# Reshaping a nanobody against a HEAT repeat protein

A loop proline, perched just beyond the end of a helix, is the landmark of this site on a HEAT repeat domain-containing protein from Micrococcaceae. Around it, small and nonpolar residues mingle with charged ones. All structures and changes in binding described here are computed, and none has been checked by experiment.

Target sequence: MDRHDWDVHLPEPHRPRPDAGPVPPAAVLAGLESEDWQVREAACRVAGGQGVTEAERALEGLLADPDPRVRSAAAHALGTVGRESAARVLHGLVMDPDSVLASAAEEALERIAERLGRPDLRPGTDY

Starting nanobody: QVQLQESGGGLVQPGGSLRLSCAASGTDIGLNIMGWYRQAPGKERELVASITPDDKKNYAESVEGRFTISRDNVKNTLYLQMNSLKPEDTAMYYCRDLTENSWGQGTQVTVSS

Predicted starting complex, target first:
Amino acid sequence: MDRHDWDVHLPEPHRPRPDAGPVPPAAVLAGLESEDWQVREAACRVAGGQGVTEAERALEGLLADPDPRVRSAAAHALGTVGRESAARVLHGLVMDPDSVLASAAEEALERIAERLGRPDLRPGTDY
Amino acid sequence: QVQLQESGGGLVQPGGSLRLSCAASGTDIGLNIMGWYRQAPGKERELVASITPDDKKNYAESVEGRFTISRDNVKNTLYLQMNSLKPEDTAMYYCRDLTENSWGQGTQVTVSS
Repeated sequence: MDRHDWDVHLPEPHRPRPDAGPVPPAAVLAGLESEDWQVREAACRVAGGQGVTEAERALEGLLADPDPRVRSAAAHALGTVGRESAARVLHGLVMDPDSVLASAAEEALERIAERLGRPDLRPGTDY
Repeated sequence: QVQLQESGGGLVQPGGSLRLSCAASGTDIGLNIMGWYRQAPGKERELVASITPDDKKNYAESVEGRFTISRDNVKNTLYLQMNSLKPEDTAMYYCRDLTENSWGQGTQVTVSS
């Protein structure tokens, strides 16, 4: 039953309760693996909002999630926790057929470049 | 230069099976995020299956349980096993290397009686 540690309140198992405290990184990682796209999307937002750097690799994989809402949420989260490996994939996505994902990838690259002091990672560079 | 070449498409009856192949050169697909996309007439291209270097596989809800993505790193070839095919699976299928942002030319799958 309690398959998602970040969802600490059972009455609404697919929606985290406000003020439940920080979600442990292991629970965020489990949410990123959920069969439910809504849980995966929410886990992306938590990972970005809490700066869960342990989630970077899982989030990179979710850039290829078949659900477009999960792809977009993963891109935004990587703007907060992503590093050079995430930027490499995001650069390919700025021309993605999904225009929402393409825009999210562009925004994420700007944030990564600024956070790392790496202007060479910005969209439109020769990365 | 990355090149991706799809094959294995064709005409099949509902309930039938096909296996798509995507032969890659100029890249090591075992190190990259790879995906199969499809585009039906008049519809947007959509991601139907993906695989990461860690062998994490994801599927669109519409194909879950029927399609299986896999790869052979020795042959540098990506596969899509498509079972229990339905007419709504009719589309042009594309292989993509997301890490290198490269596309194949596509292979047509047509499911009709």

Numbering runs sequentially along each chain and follows no antibody scheme. In the starting model, the landmark, target Pro66, lies against binder Leu47 and Asn58, while target Ala64 meets binder Leu47, Ser50 and Leu98. Each candidate makes one swap in the reference, the best design so far, which at first is the starting nanobody.

## 1. p.Lys57Ile

The p.Lys57Ile swap is predicted to reduce affinity for the target. Neither lysine nor isoleucine makes a lasting target contact from this CDR2 position, so the contacts do not explain the loss. The binder keeps Lys57.

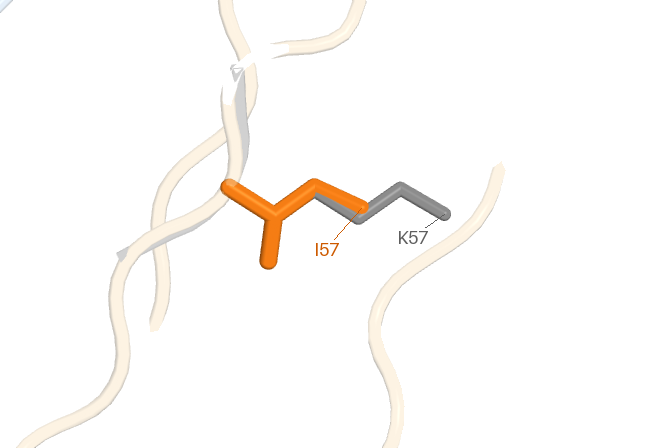
The p.Lys57Ile swap, with the old side chain gray and the new one orange; target residues, blue in close-ups, are too distant to appear here. In every panel, a dashed line is a polar contact in that particular model; the description keeps to bonds found in a majority of the models.

## 2. p.Thr99Trp

Set against the reference, the p.Thr99Trp candidate shows far inferior predicted binding. Binder Thr99, in CDR3, rests against target Arg88, whereas the tryptophan version cannot be placed reliably. The indole may be too bulky for this spot, and threonine stays.

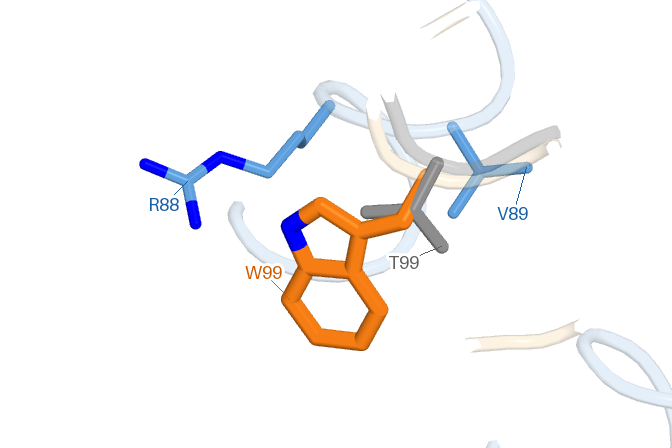
The p.Thr99Trp swap beside target Arg88 and Val89.

## 3. p.Thr99Ser

The model suggests that p.Thr99Ser leaves affinity about where it was. Lacking threonine's methyl group, serine only grazes target Arg88 and Val89, and binder Leu47 loses its contact with target Pro66. Position 99 apparently tolerates trimming much better than added bulk. The reference is unchanged.

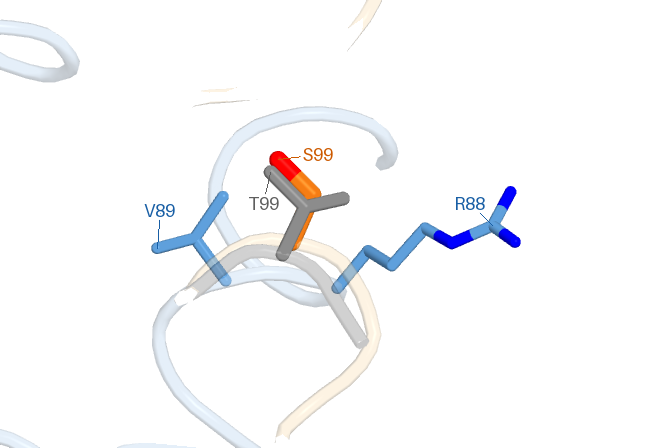
The p.Thr99Ser swap beside target Arg88 and Val89.

## 4. p.Pro53Thr

Given p.Pro53Thr, the model expects improved binding. Binder Pro53, in CDR2, has no stable partner, while threonine just reaches target Arg57; binder Leu47 meanwhile slips off target Pro66. Threonine offers a hydroxyl suited to a polar neighbour and frees the backbone from proline's ring. Either might help, although so light a contact cannot settle the cause. This candidate becomes the reference.

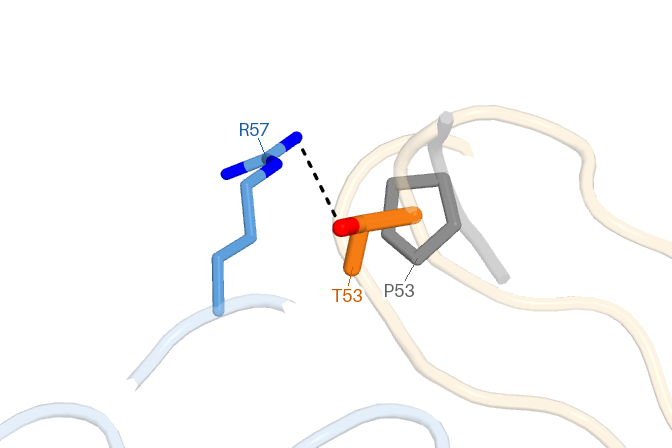
The p.Pro53Thr swap with target Arg57.

## 5. p.Asn58Arg

The p.Asn58Arg candidate looks like a large improvement in predicted binding. Binder Asn58, in CDR2, leans only on target Pro66. Arginine lies along target Leu62, Asp65 and Pro66 and forms a salt bridge with Asp65, while binder Leu47 regains its hold on the proline. A long stem for packing and a positive tip for the aspartate seem to outweigh the nearby like charge of target Arg40. The swap joins Thr53 in the new reference.

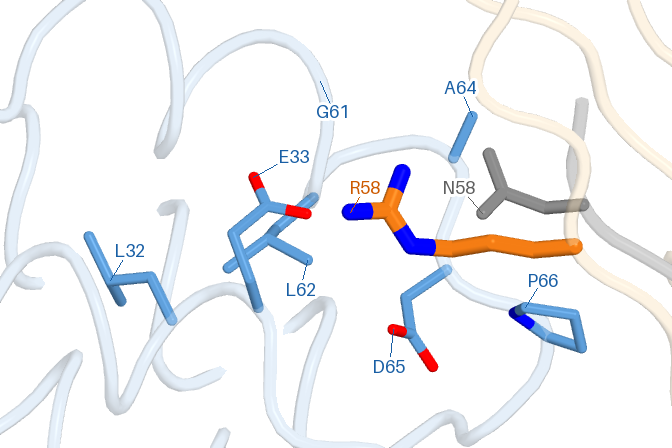
The p.Asn58Arg swap among target residues including Leu62, Asp65 and Pro66.

## 6. p.Ile33Gly

Carrying p.Ile33Gly, the binder forms a modelled interaction far weaker than that of the reference. Binder Ile33, in CDR1, brushes target Glu60, Gly61 and Ala64. Glycine loses these contacts, although binder Arg58 gains a hydrogen bond to the backbone of target Leu32. Such light touches hardly explain the penalty; isoleucine may also support the loop's shape, which flexible glycine could loosen. Ile33 stays.

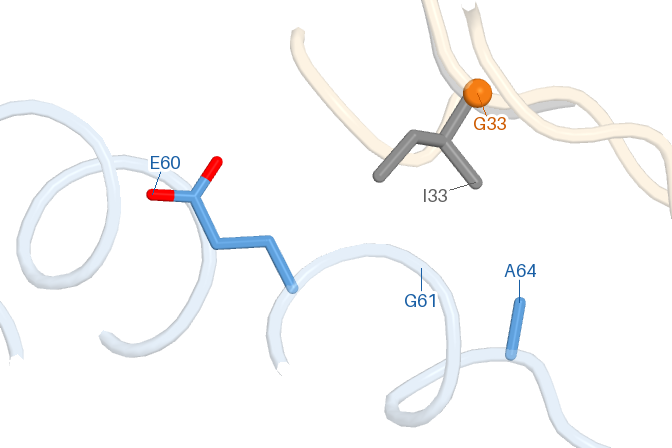
The p.Ile33Gly swap with target Glu60, Gly61 and Ala64.

## 7. p.Tyr59Arg

The p.Tyr59Arg swap is roughly neutral for predicted affinity. Tyrosine and arginine alike only skim target Pro66 from this CDR2 position, and the added charge finds no partner. The swap is not carried forward.

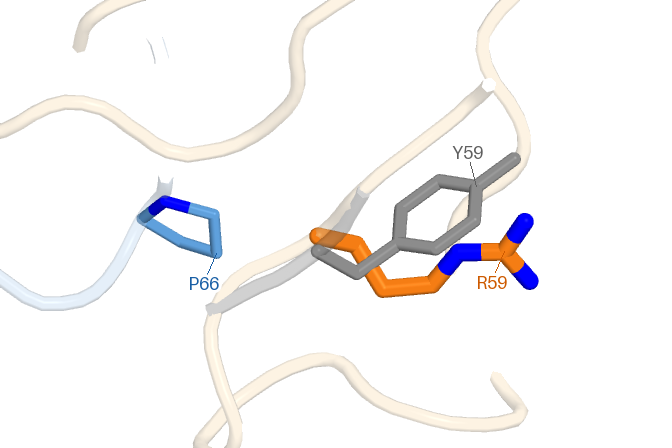
The p.Tyr59Arg swap near target Pro66.

## 8. p.Ser50Gly

In computed binding, the p.Ser50Gly candidate is practically indistinguishable from the reference. Binder Ser50, in CDR2, sits against target Ala64 and hydrogen-bonds to its backbone, whereas glycine scarcely reaches it. Binder Arg58 also loses its packing against target Asp65. However, binder Ile33, Leu47 and Lys56 settle against target Glu60, Asp65 and Glu33, respectively, which may compensate. Serine is retained.

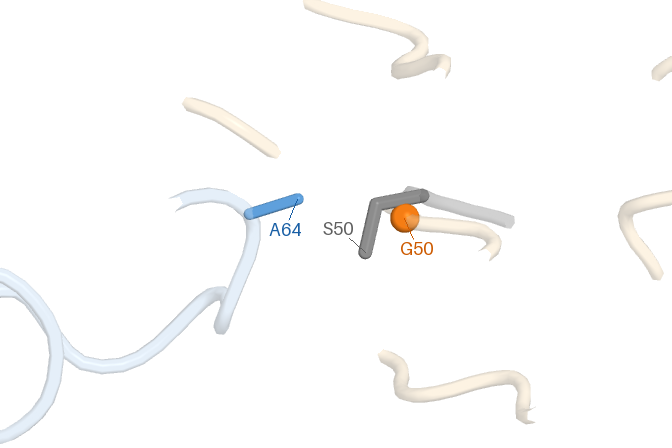
The p.Ser50Gly swap next to target Ala64.

## 9. p.Lys56Arg

According to the model, p.Lys56Arg leaves affinity much as before. Binder Lys56, in CDR2, forms a salt bridge with target Glu33. Arginine instead lies against that glutamate and hydrogen-bonds to its backbone, seemingly an even trade. The reference stands.

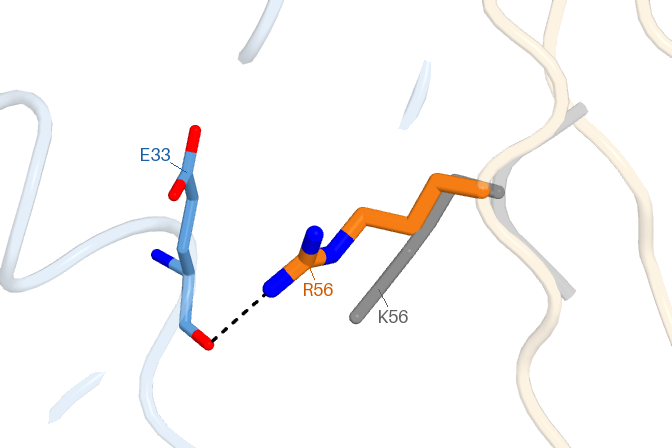
The p.Lys56Arg swap with target Glu33.

## 10. p.Ser50Trp

With p.Ser50Trp, binding is expected to be greatly diminished. Serine fits closely against target Ala64 and its backbone, but the tryptophan candidate has no dependable modelled arrangement. Since glycine is tolerated, crowding is a likelier cause than the missing hydrogen bond. The binder keeps Ser50.

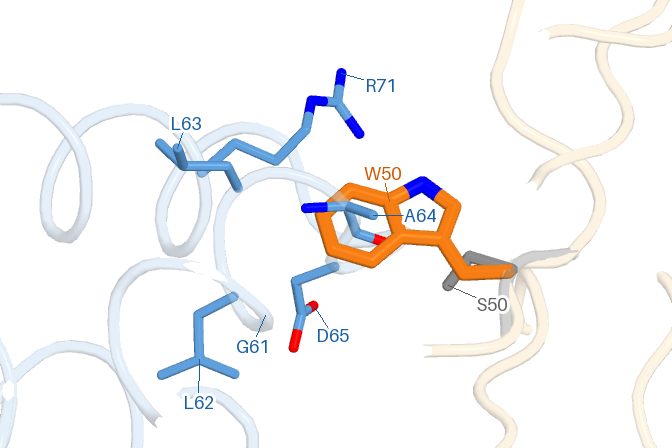
The p.Ser50Trp candidate laid onto the reference's pose, with target residues including Ala64, Asp65 and Arg71.

## 11. p.Arg96His

In the prediction, p.Arg96His looks like a long step backward. Binder Arg96, in CDR3, makes a salt bridge with target Asp96 and a hydrogen bond to the backbone of target Gly92. Histidine holds neither, and binder Trp103 also parts from target Pro97. Shorter and mostly uncharged, histidine probably cannot supply the reach or charge needed here. Arginine stays.

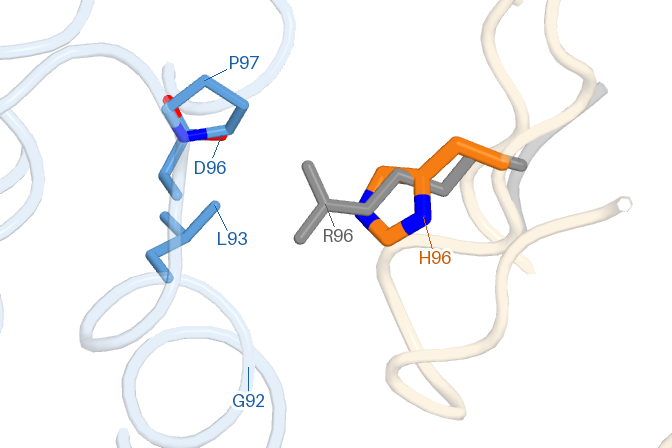
The p.Arg96His swap with target Gly92, Leu93, Asp96 and Pro97.

## 12. p.Tyr59Ile

A binder carrying p.Tyr59Ile roughly matches the reference in modelled binding strength. Isoleucine, like tyrosine, makes only glancing contact with target Pro66, suggesting that the aromatic ring contributes little to the interface. The reference keeps tyrosine.

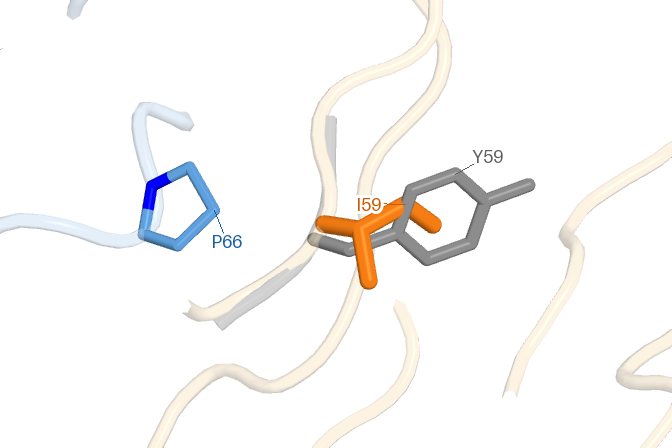
The p.Tyr59Ile swap near target Pro66.

## 13. p.Tyr59Asn

The p.Tyr59Asn swap is predicted to be about neutral for affinity. The faint contact with target Pro66 persists. Elsewhere, binder Ile33 meets target Glu60, and binder Arg58 trades packing against target Asp65 for packing against target Arg40 and a hydrogen bond to the backbone of target Leu32. These shifts appear to balance, and the swap is set aside.

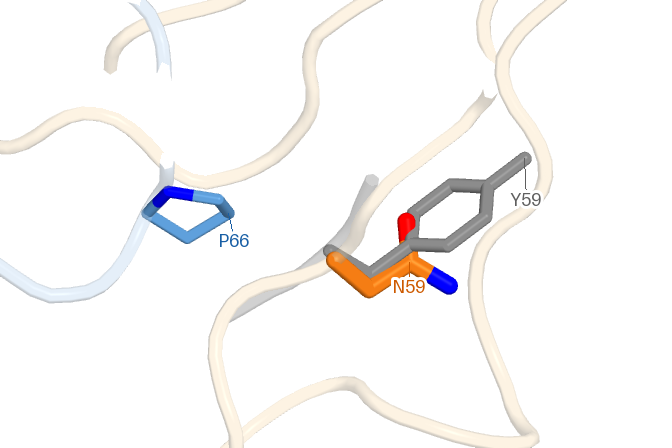
The p.Tyr59Asn swap near target Pro66.

## 14. p.Lys56Ile

Compared with the reference, the p.Lys56Ile candidate has much the same computed binding. The salt bridge to target Glu33 gives way to a slight touch. Binder Ile33 gains packing against target Glu60, while binder Arg58 loses packing against target Asp65. As arginine also does without this bridge, it probably adds little, as is common where water competes for the charges. Lys56 remains in the binder.

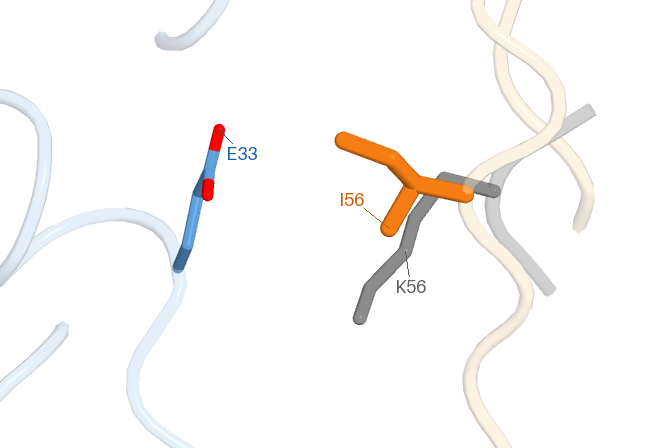
The p.Lys56Ile swap with target Glu33.

## 15. p.Arg58Phe

The model suggests that p.Arg58Phe leaves affinity far lower than before. Phenylalanine still presses against target Leu62 and Pro66 and removes the like charge near target Arg40, but it loses both the packing and the salt bridge with target Asp65. Nonpolar contact alone seems a poor substitute for engaging that aspartate. Arginine is retained.

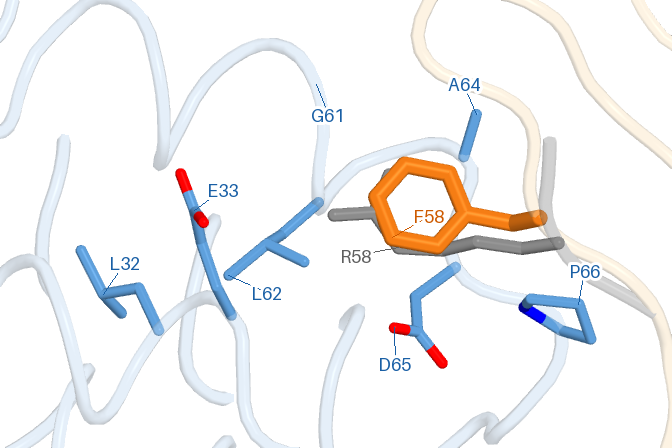
The p.Arg58Phe swap among target residues including Leu62, Asp65 and Pro66.

## 16. p.Leu98Lys

Given p.Leu98Lys, the model expects sharply diminished binding. Binder Leu98, in CDR3, nestles against target Ala64, while the lysine candidate cannot be positioned with confidence. A plausible reading is that a charge is unwelcome among nonpolar target Leu63, Val89 and Leu93, especially with target Arg71 nearby. Leucine stays.

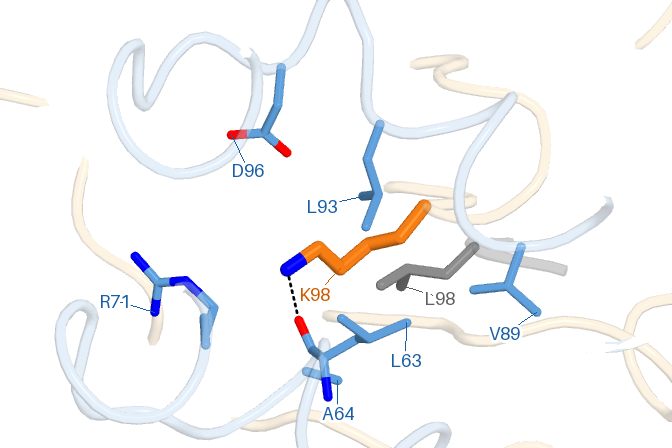
The p.Leu98Lys swap among target residues including Leu63, Ala64, Arg71 and Leu93.

## 17. p.Arg96Tyr

The p.Arg96Tyr candidate looks like a major setback in predicted binding. Tyrosine hydrogen-bonds to target Asp96 but gives up arginine's salt bridge and its bond to the backbone of target Gly92. Binder Asn101 now bonds to that backbone, and binder Leu98 gains contact with target Leu63 and Leu93. However, binder Arg58 loses its packing and salt bridge with target Asp65. The new contacts apparently cannot repay the lost charge pairs, so the reference holds.

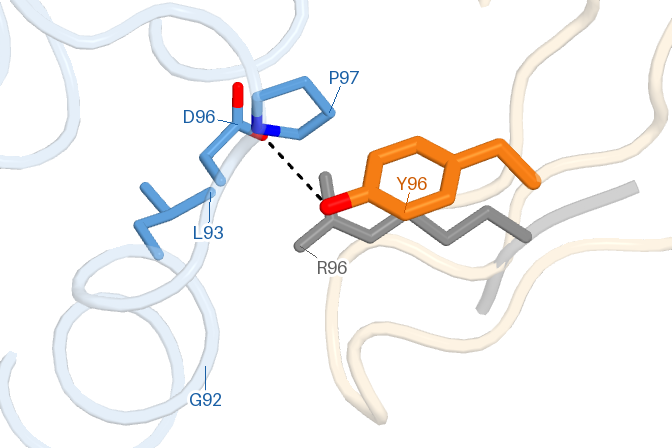
The p.Arg96Tyr swap with target Gly92, Leu93, Asp96 and Pro97.

## 18. p.Arg58Trp

Carrying p.Arg58Trp, the binder is predicted to interact far more weakly than the reference. Tryptophan lies against target Arg40, Leu62 and Pro66 but abandons target Asp65, and binder Lys56 loses its salt bridge to target Glu33. Asparagine, phenylalanine and tryptophan all fall well short of arginine here, which points to the charge pair with Asp65 as the likely difference. The swap is discarded.

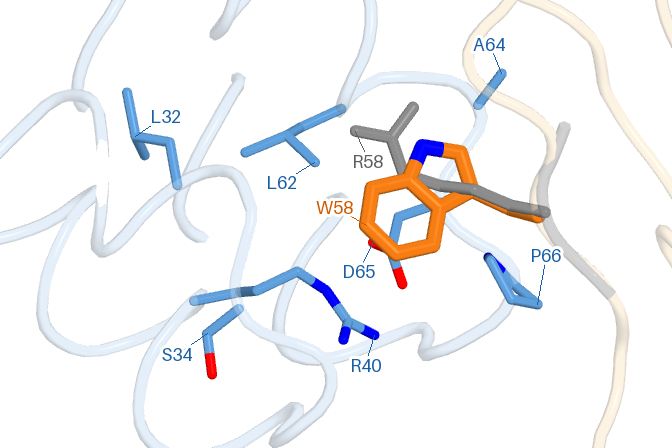
The p.Arg58Trp swap among target residues including Arg40, Leu62, Asp65 and Pro66.

## What the target asks of a binder

The best design overall is p.Pro53Thr + p.Asn58Arg. Its predicted binding is far better than that of the starting nanobody, and its interface is modelled with confidence.

Final sequence: QVQLQESGGGLVQPGGSLRLSCAASGTDIGLNIMGWYRQAPGKERELVASITTDDKKRYAESVEGRFTISRDNVKNTLYLQMNSLKPEDTAMYYCRDLTENSWGQGTQVTVSS

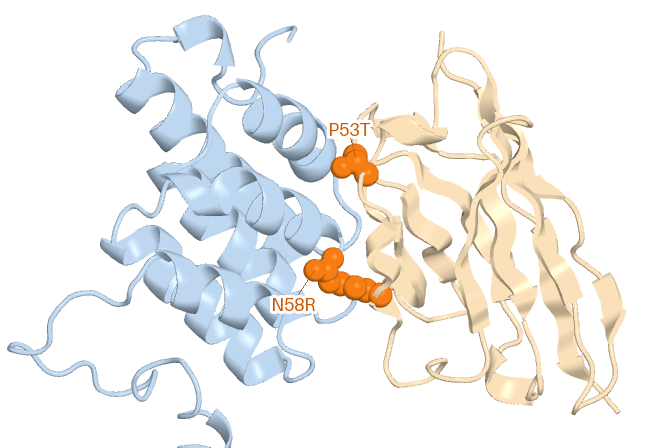
The whole final complex, with the target pale blue, the binder pale orange and the changed side chains, Thr53 and Arg58, as orange spheres.

The predictions favor long, positive side chains facing the target's loop aspartates: binder Arg58 for target Asp65, and binder Arg96 for target Asp96. Against target Ala64, they favor a small residue at binder position 50 and nonpolar leucine at 98. They also prefer threonine at binder position 53, which hydrogen-bonds to target Arg57 in the final model. Binder Ile33 and Lys57 are worth keeping, although their contacts do not reveal why.

Framework residues cover the target's prolines, with binder Leu47 on Pro66 and binder Arg45 and Trp103 on Pro97, but no swap tests their importance. Binder positions 56 and 59 accept varied chemistry without predicted gain, and 99 accepts serine.

The predictions argue against tryptophan at binder positions 50 and 99, lysine at 98, glycine at 33, isoleucine at 57, and aromatic rings in place of the arginines at 58 and 96.